# Nanobody substitutions at the strand face of RusA

The surface covered by this nanobody (VHH) was a set of β-strands and adjoining loops on the endodeoxyribonuclease RusA from Leptospirillum ferriphilum, where charged, polar and hydrophobic side chains lay close together. Every structure and binding outcome here was computed, with no laboratory measurement behind it.

Target sequence: MIRFFVAGTPIPKGRPRMTRTGHAYTPQKTRTYESKLAFFGSREMTGKPPLECPLQVDLMVVLPIPESWSRKKKAEALACKILPTGRKDLDNFVKILDGLNGIVWKDDGQICALSARKVYGEIPGLHIVIEEYLS

Starting nanobody: QVQLVESGGGLVQAGGTLKLSCAASGSISSLFRMAWYRQAPGKQRELVASINFDGRTNYADSVKGRFTISKDNAENTLYLRMNSLKPEDTAVYYCKALRLVPYDSYEYWGQGTQVTVSS

Predicted starting complex, target first:
């Protein structure tokens, strides 16, 4: 089992954007977050080669509680009675896993089972739990 | 800290049934994953079954259709119902829990319960 936490507000994979000259690019926030993901993933590998087996991957996306919310609403968010339903879609967070290719696993095509959830929390970040998938 | 205590192991004839229990010292409803592992003499510890926070289960091929993992959040207990037991199921069975916390994650293991299947 390989597991780690990436602190800081998780940034989902953004759509490619165009330069004024028509070249596609990935937004800088997405590239920076993928590099952070890669750093923590590499550190957790402790010099071991990327996994080559079929994988089960589980994500928990912890989003910051809006500062404008009342104390009562913030407490409800911490108790998971209010869940994140905004524009940060889980499928776009899943796409940032490409940043672990060649680091934790050879290719994200090895992911045979995947789960993800979004919650509010006081410490924003991304939990990643990786294990061999035993059909 | 979460403490896990397994029970329900013992000696059973092939084809028999056992139900293992794992009592937790705290609420299991907040645990990310709970699982049963087993270790036979001279073998590596292997996953038998797991249950995620959302109720999704995963089974080793060797136990599919024979074993059932479940939990009772009110009783803070994980179960493994083992049907159609085979001598190859003889092992020490361990309860495991995974907790996710800010910045970190923790694994908790029980001490194990012996299951012996005689022919």
């Amino acid at each position: 089992m390989i597991r780690f936490f990436v602190a800081g507000t998780p940034i989902p994979k953004g759509r490619p954007r165009m330069t004024r000259t028509g070249h596609a690019y990935t937004p800088q926030k997405t590239r920076t977050y993928e590099s952070k993901l890669a750093f923590f993933g590499s550190r957790e590998m402790t010099g071991k080669p990327p996994l080559e087996c079929p994988l089960q991957v589980d994500l928990m996306v912890v989003l910051p509680i809006p500062e404008s919310w009342s104390r009562k609403k913030k407490a409800e968010a911490l108790a998971c009675k209010i869940l994140p339903t905004g524009r940060k879609d889980l499928d776009n967070f899943v796409k940032i896993l490409d940043g672990l290719n060649g680091i934790v696993w050879k290719d994200d095509g090895q992911i045979c089972a995947l789960s993800a959830r979004k919650v509010y929390g006081e410490i924003p970040g991304l939990h990643i739990v990786i294990e061999e998938y035993l059909s | 800290q979460v403490q896990l205590v397994e029970s329900g192991g013992g000696l059973v004839q092939a084809g028999g049934t056992l139900k293992l229990s794992c009592a937790a010292s705290g609420s299991i409803s907040s645990l990310f994953r709970m699982a049963w592992y087993r270790q036979a003499p001279g073998k590596q510890r292997e996953l038998v079954a797991s249950i995620n926070f959302d109720g999704r289960t995963n089974y080793a091929d060797s136990v599919k259709g024979r074993f059932t993992i479940s939990k009772d959040n009110a009783e803070n207990t994980l179960y493994l119902r083992m049907n159609s037991l085979k001598p190859e199921d003889t092992a020490v069975y361990y309860c495991k829990a995974l907790r996710l916390v800010p910045y970190d994650s923790y694994e908790y293991w029980g001490q194990g319960t012996q299951v012996t299947v005689s022919s």

Numbering runs sequentially along each chain and follows no antibody scheme. Each candidate was made from, and compared with, the current lead, meaning the best design up to that point.

In the starting model, the binder's Arg33 in CDR1 formed salt bridges with target Asp58 and Glu131, and Phe53 in CDR2 lay against target Arg117. CDR3 covered a patch including target Phe5, Met60, His127 and Val129, and its Glu107 paired with target Arg3.

## 1. R56K + P102G

Predicted binding was improved, and this candidate became the current lead. In CDR2, Arg56 had only grazed target Leu114 and Ser115, whereas Lys56 hydrogen-bonded to target Gln56 and rested against it and Tyr133. In CDR3, Gly102 gave up most of the proline's contact with target Ile123. The binder shifted, bringing its Phe32 and Phe53 onto target Met60. Either the new polar contact or a more flexible CDR3 could have helped.

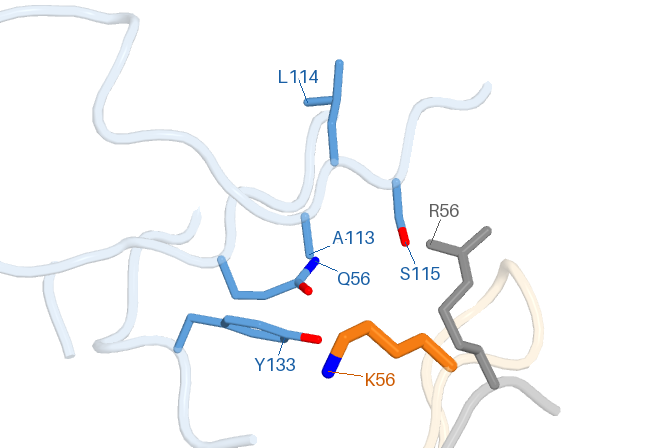
R56K near target Gln56, Ser115 and Tyr133, with the old side chain in gray, the new one in orange and target residues in blue. In every panel, a dashed line is a polar contact in that particular model; the text follows the consensus of the predictions, so the two can differ.

## 2. F32Y + F53P + G102S

This candidate was inferior by the score and was dropped. In CDR1, Tyr32 kept the phenylalanine's contacts with target Asp58 and Val129 but lost Met60. Phe53 had spanned target Asp58 to Met60 and Ser115 to Arg117, while the smaller Pro53 reached only Arg117. Ser102 settled against target Phe5 and Ile123, which apparently did not offset the losses.

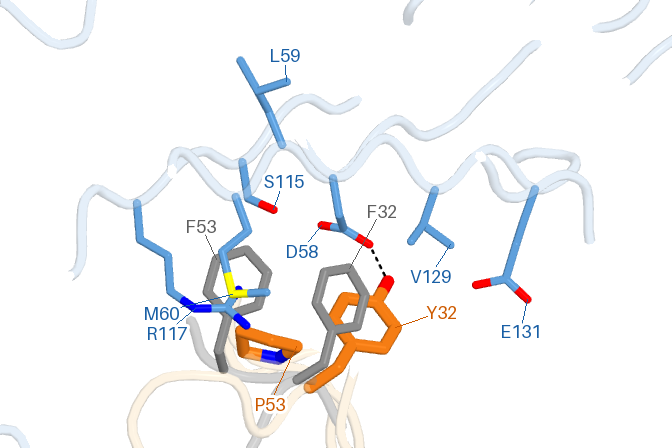
F53P and F32Y beside target Asp58, Met60, Arg117 and Val129.

## 3. D54N + L100F + G102D

Predicted affinity was far lower, and the lead stayed. No reliable binding pose emerged, so the new contacts were unknown. In the lead, CDR2 Asp54 had hydrogen-bonded to target Ser115, CDR3 Leu100 had lain against target Arg3 and His127, and Gly102 had skimmed target Phe5, Ile123 and His127. Lost charge at the first position or added bulk at the others might have been responsible.

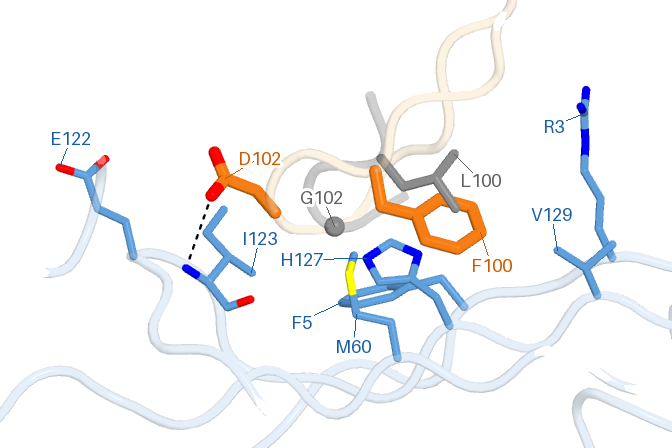
L100F and G102D with target Arg3, Phe5, Ile123 and His127.

## 4. S27N + F53P + S105G

Predicted binding was essentially unchanged, and the substitutions were not kept. Asn27 in CDR1 met target Leu78, while Gly105 in CDR3 lost the serine's faint contact with target Arg3. Pro53 again touched only target Arg117. Elsewhere, binder Ser30 reached target Met60, the Leu31 backbone bonded to target Arg117, and Lys56 paired with target Glu131. These gains may have compensated, so losing the Phe53 ring was not necessarily costly.

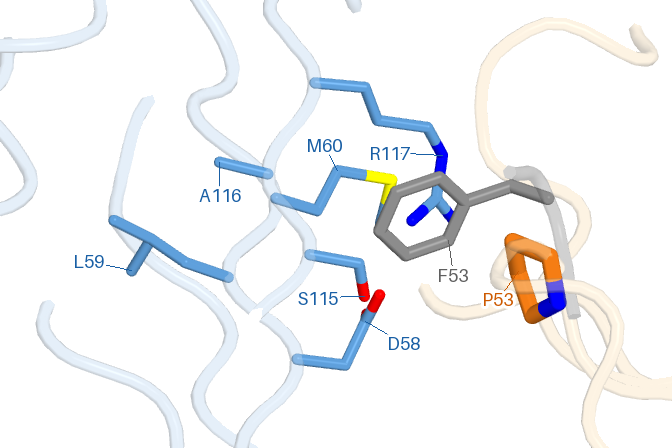
F53P against target Asp58, Met60, Ser115 and Arg117.

## 5. K56A + L100F

The candidate was markedly inferior by the score and was discarded. It could not be placed on the target with confidence. Alanine lacked the amine with which Lys56 had bonded to target Gln56, and phenylalanine put a rigid ring where Leu100 had met target Arg3 and His127. Both candidates carrying L100F had now lost a clear pose, which cast suspicion on the ring without isolating it.

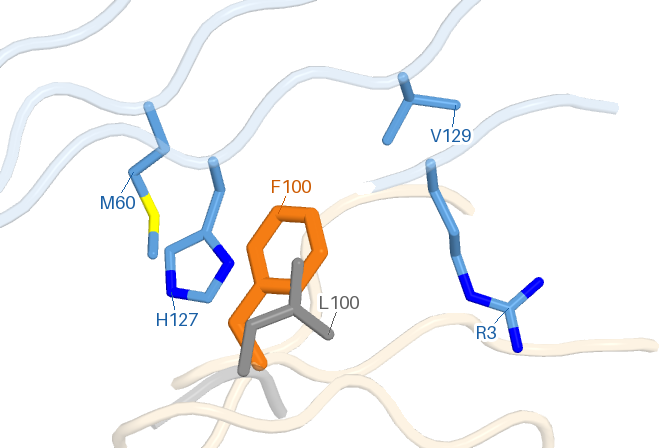
L100F among target Arg3, Met60, His127 and Val129.

## 6. Y59I + Y103R

Predicted affinity was higher, making this the current lead. Tyr59 in CDR2 had made no lasting contact, but the Ile59 backbone hydrogen-bonded to target Ser135. In CDR3, Arg103 kept the tyrosine's contact with target Phe5 and lost Ala7; arginine's long, flat-tipped side chain can lie along an aromatic ring. The pose moved, and binder Asn58 gained hydrogen bonds to the backbone of target Glu132 and Leu134. This hold on the target's C-terminal tail plausibly outweighed the packing lost elsewhere.

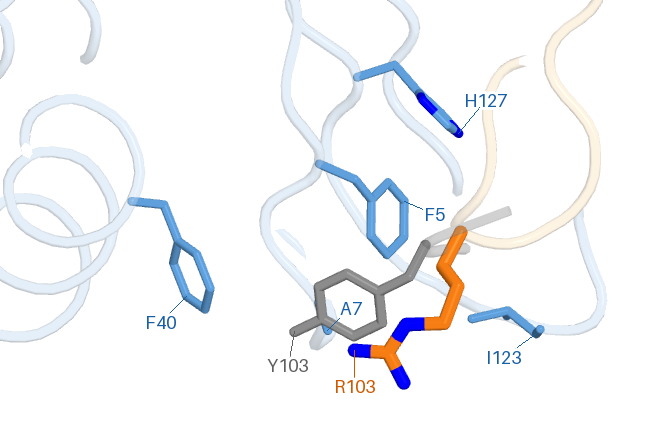
Y103R next to target Phe5, Ala7 and Ile123.

## 7. F32M + R99E + V101A

Predicted binding improved, and all three substitutions passed into the current lead. Met32 retained the phenylalanine's contacts with target Asp58 and Met60 but not Leu59 or Val129. In CDR3, position 99 stayed clear of the target, and Ala101 brushed target His127 where valine had made no stable contact. The gains lay with neighbours: the binder's Ser30 backbone bonded to target Arg117, Arg33 met target Gln56, and Leu100 reached target Val129. A slimmer residue at 32 may have let them settle, although no substitution could be credited alone.

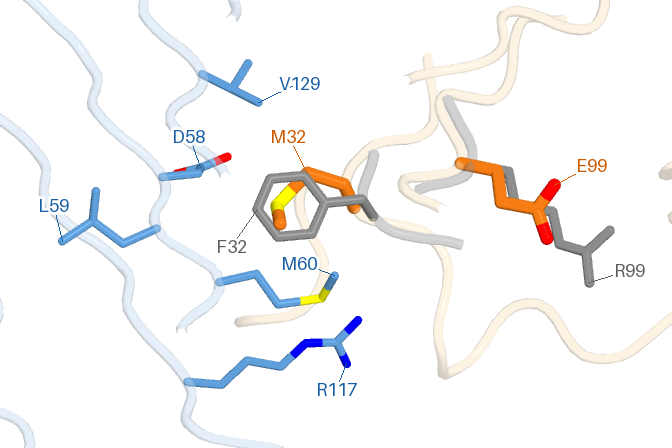
F32M and R99E, drawn with target Asp58, Met60, Arg117 and Val129.

## 8. S29I + R103H + D104Y

Predicted binding was sharply reduced, so the lead was retained. The model gave no dependable pose. Arg103 had rested on target Phe5 and Ile123, and histidine offered less reach. Ser29 in CDR1 and Asp104 in CDR3 had only skirted target Arg117 and His127, respectively, and their bulkier replacements may have crowded those edges.

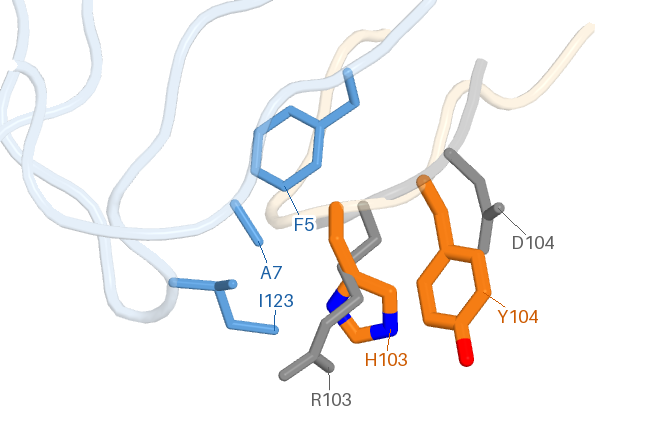
R103H and D104Y near target Phe5, Ala7 and Ile123.

## 9. D54G + R103E

Predicted affinity was much lower, and neither change was kept. Glu103 still lay against target Phe5 and Ile123 despite the reversed charge. Gly54, having no side chain, lost the aspartate's hydrogen bond to target Ser115. Binder Lys56, which in the lead bonded to Ser115 and the target Leu114 backbone, lost both bonds too. The visible damage thus centred on CDR2, though a cost from the charge reversal remained possible.

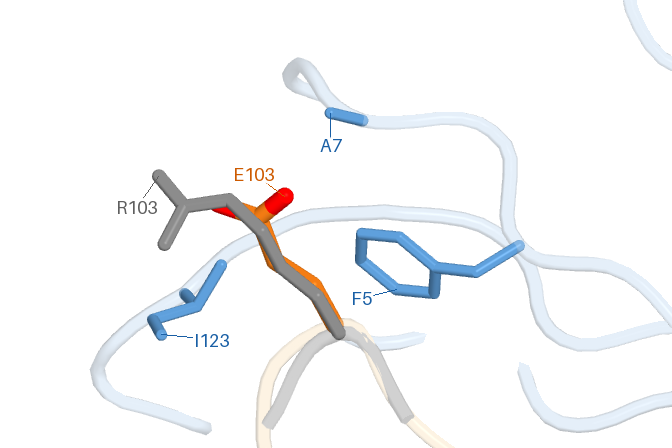
R103E alongside target Phe5, Ala7 and Ile123.

## 10. D54L + L100A

This pair was far inferior by the score and was set aside. Leu54 touched target Ser115 but could not hydrogen-bond through its side chain, and binder Lys56 again let go of target Leu114 and Ser115, turning to Tyr133. Ala100 kept only His127 of the leucine's contacts with target Met60, His127 and Val129. A polar network and a hydrophobic contact were therefore weakened together.

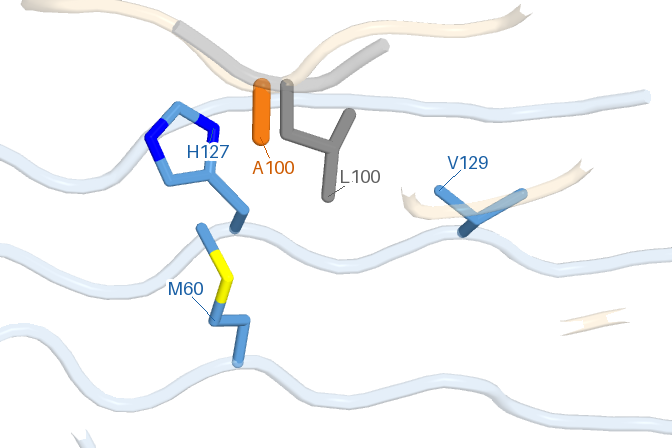
L100A facing target Met60, His127 and Val129.

## 11. T57Y + L98P

The lead stood, as predicted binding was greatly reduced. In CDR2, Tyr57 exchanged a marginal contact with target Tyr133 for an equally slight one with Ser135. In CDR3, Pro98 kept the leucine's contact with target Arg3 but lost Val129. Binder Met32 gained contacts, while the hydrogen bonds from binder Ser30 to target Arg117 and from binder Lys56 to target Ser115 disappeared. Proline's constrained backbone may have distorted the base of CDR3.

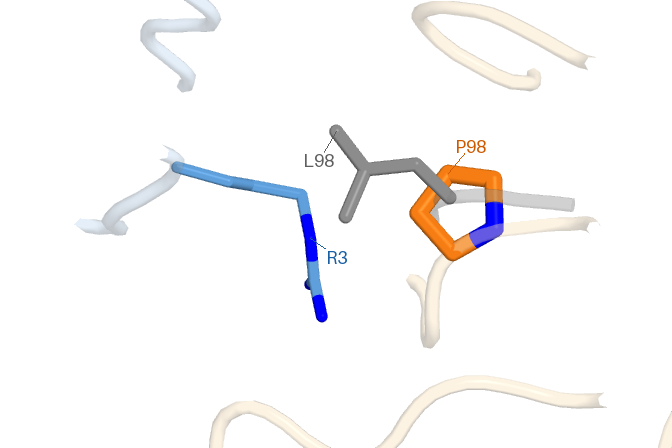
L98P by target Arg3, with the old binder laid onto the new pose.

## 12. R33N + D54S

Predicted affinity was substantially lower, leaving the lead in place. Short, neutral Asn33 could not reproduce the arginine's salt bridges with target Asp58 and Glu131, and merely grazed target Met1 and Glu131. Ser54 preserved a hydrogen bond to target Ser115, yet binder Lys56 once more lost its bonds to target Leu114 and Ser115. This recurring loss suggested that the negative charge of Asp54 helped position the lysine.

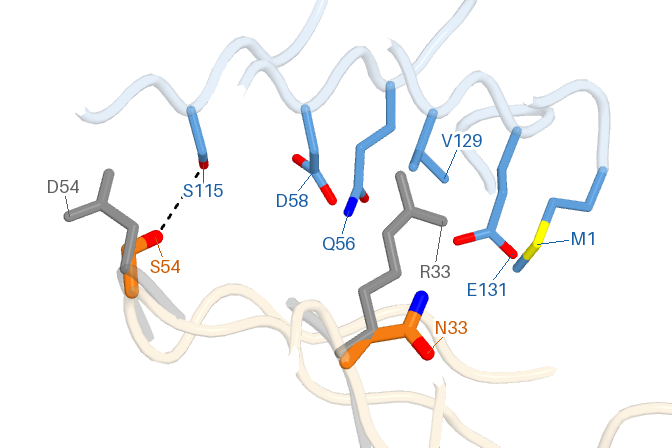
R33N and D54S with target Asp58, Ser115 and Glu131.

## 13. R33L + F53I + T57P

Predicted binding was heavily reduced, and the candidate was not carried forward. Leu33 offered no charge to target Asp58 and Glu131, so both salt bridges vanished. Ile53 kept Arg117 but lost the ring's contacts with target Asp58, Ser115 and Ala116. New bonds from the Pro57 backbone to target Ser135 and from binder Asp54 to target Arg117 did not compensate. Since proline at 53 had once been tolerated, the missing arginine seemed the likelier cause.

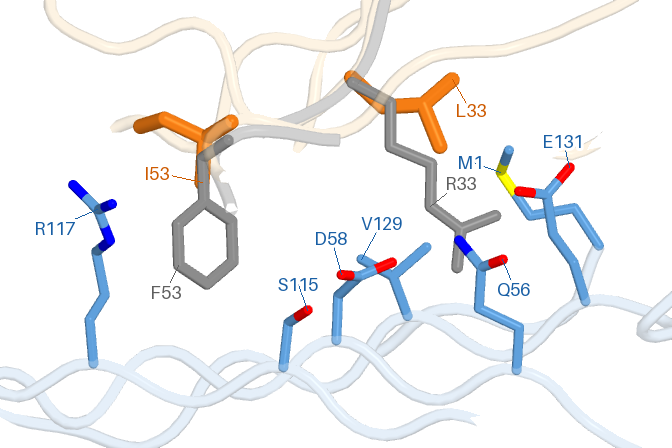
R33L and F53I near target Asp58, Arg117 and Glu131.

## 14. T57W + G102F

By the score, this candidate was greatly inferior, and it was dropped. Its pose was too uncertain to assign contacts. Thr57 had only brushed target Tyr133, while the Gly102 backbone had hydrogen-bonded to target His127. So close an approach may have left little room for phenylalanine, but the large tryptophan could also have interfered.

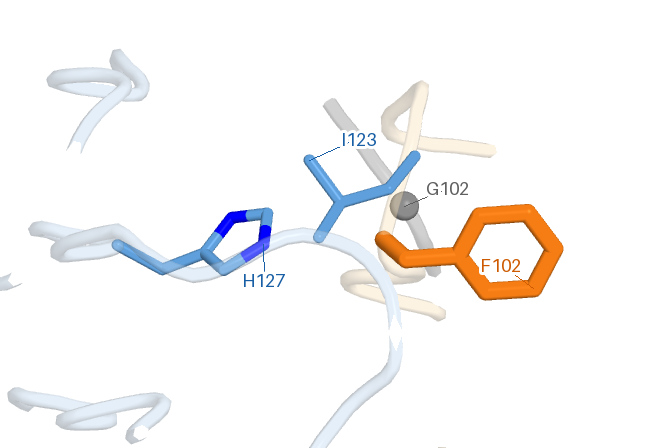
G102F near target Ile123 and His127, with the variant laid onto the earlier design's pose.

## 15. K56R + I59Y + G102P

Predicted affinity fell far below that of the lead, which was kept. No trustworthy pose was found. Lys56 had bonded to target Leu114 and Ser115, Ile59 had lightly touched the target's tail, and Gly102 had bonded to target His127 through its backbone, which in proline cannot donate a hydrogen bond. All three substitutions restored starting residues, suggesting that their fit depended on the rest of the binder.

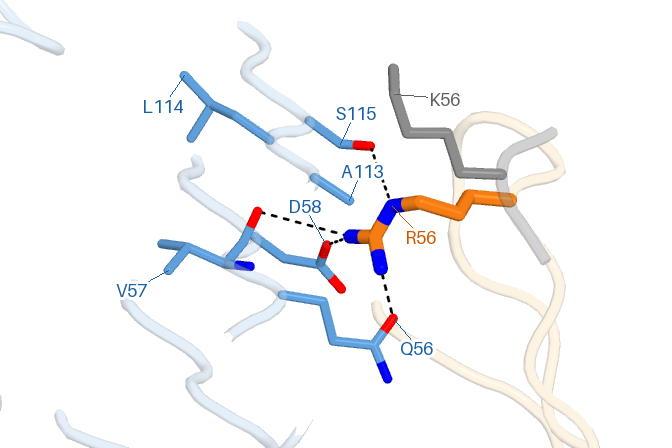
K56R beside target Gln56, Leu114 and Ser115.

## 16. M32W + R33N + F53Q

Predicted binding was severely reduced, and the lead remained. The complex could not be modelled with confidence. Binder Met32, Arg33 and Phe53 had all contacted target Asp58, so this candidate added bulk, removed a positive charge and replaced a ring around one site. Their separate effects could not be distinguished.

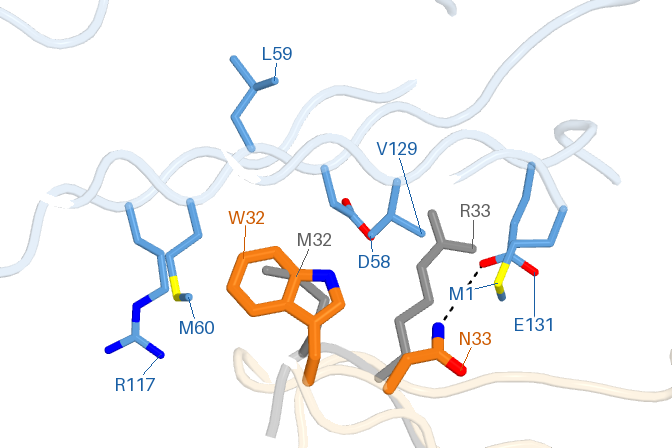
M32W and R33N around target Asp58, Met60 and Glu131.

## The resulting design and what the predictions favor

The best design was candidate 7, carrying F32M + R56K + Y59I + R99E + V101A + P102G + Y103R. It was far superior to the start by the score, and its interface was modelled with confidence.

Final nanobody: QVQLVESGGGLVQAGGTLKLSCAASGSISSLMRMAWYRQAPGKQRELVASINFDGKTNIADSVKGRFTISKDNAENTLYLRMNSLKPEDTAVYYCKALELAGRDSYEYWGQGTQVTVSS

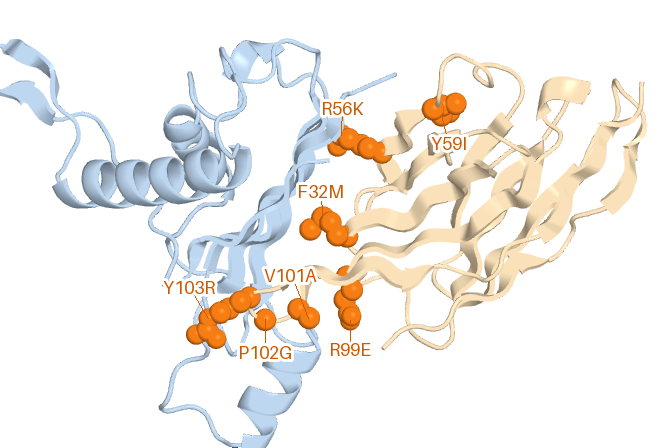
The whole final complex, with the target in pale blue, the binder in pale orange and side chains that differ from the start as orange spheres.

Every candidate combined substitutions, so preferences at single positions remained inferences. The predictions favored complementary charges: binder Arg33 against target Asp58 and Glu131, with Glu107, never varied, against target Arg3. They also favored polar CDR2 side chains, with Asn52, Asp54 and Lys56 bonding to target Ser115. Binder Asn58 and framework Lys64, also never varied, held the backbone of the target's tail.

Around target Met60 and Val129, the models favored medium-sized hydrophobic residues, namely binder Met32, Leu98 and Leu100. Binder Phe53 covered the strands near target Arg117 but appeared more replaceable. Glycine at 102 suited the close approach to target His127, and a long side chain at 103 covered target Phe5 and Ile123.

The predictions argued against removing the charges at binder positions 33, 54 and 56, placing a ring or alanine at 100, enlarging 102, introducing proline at 98, or putting large aromatics at 57.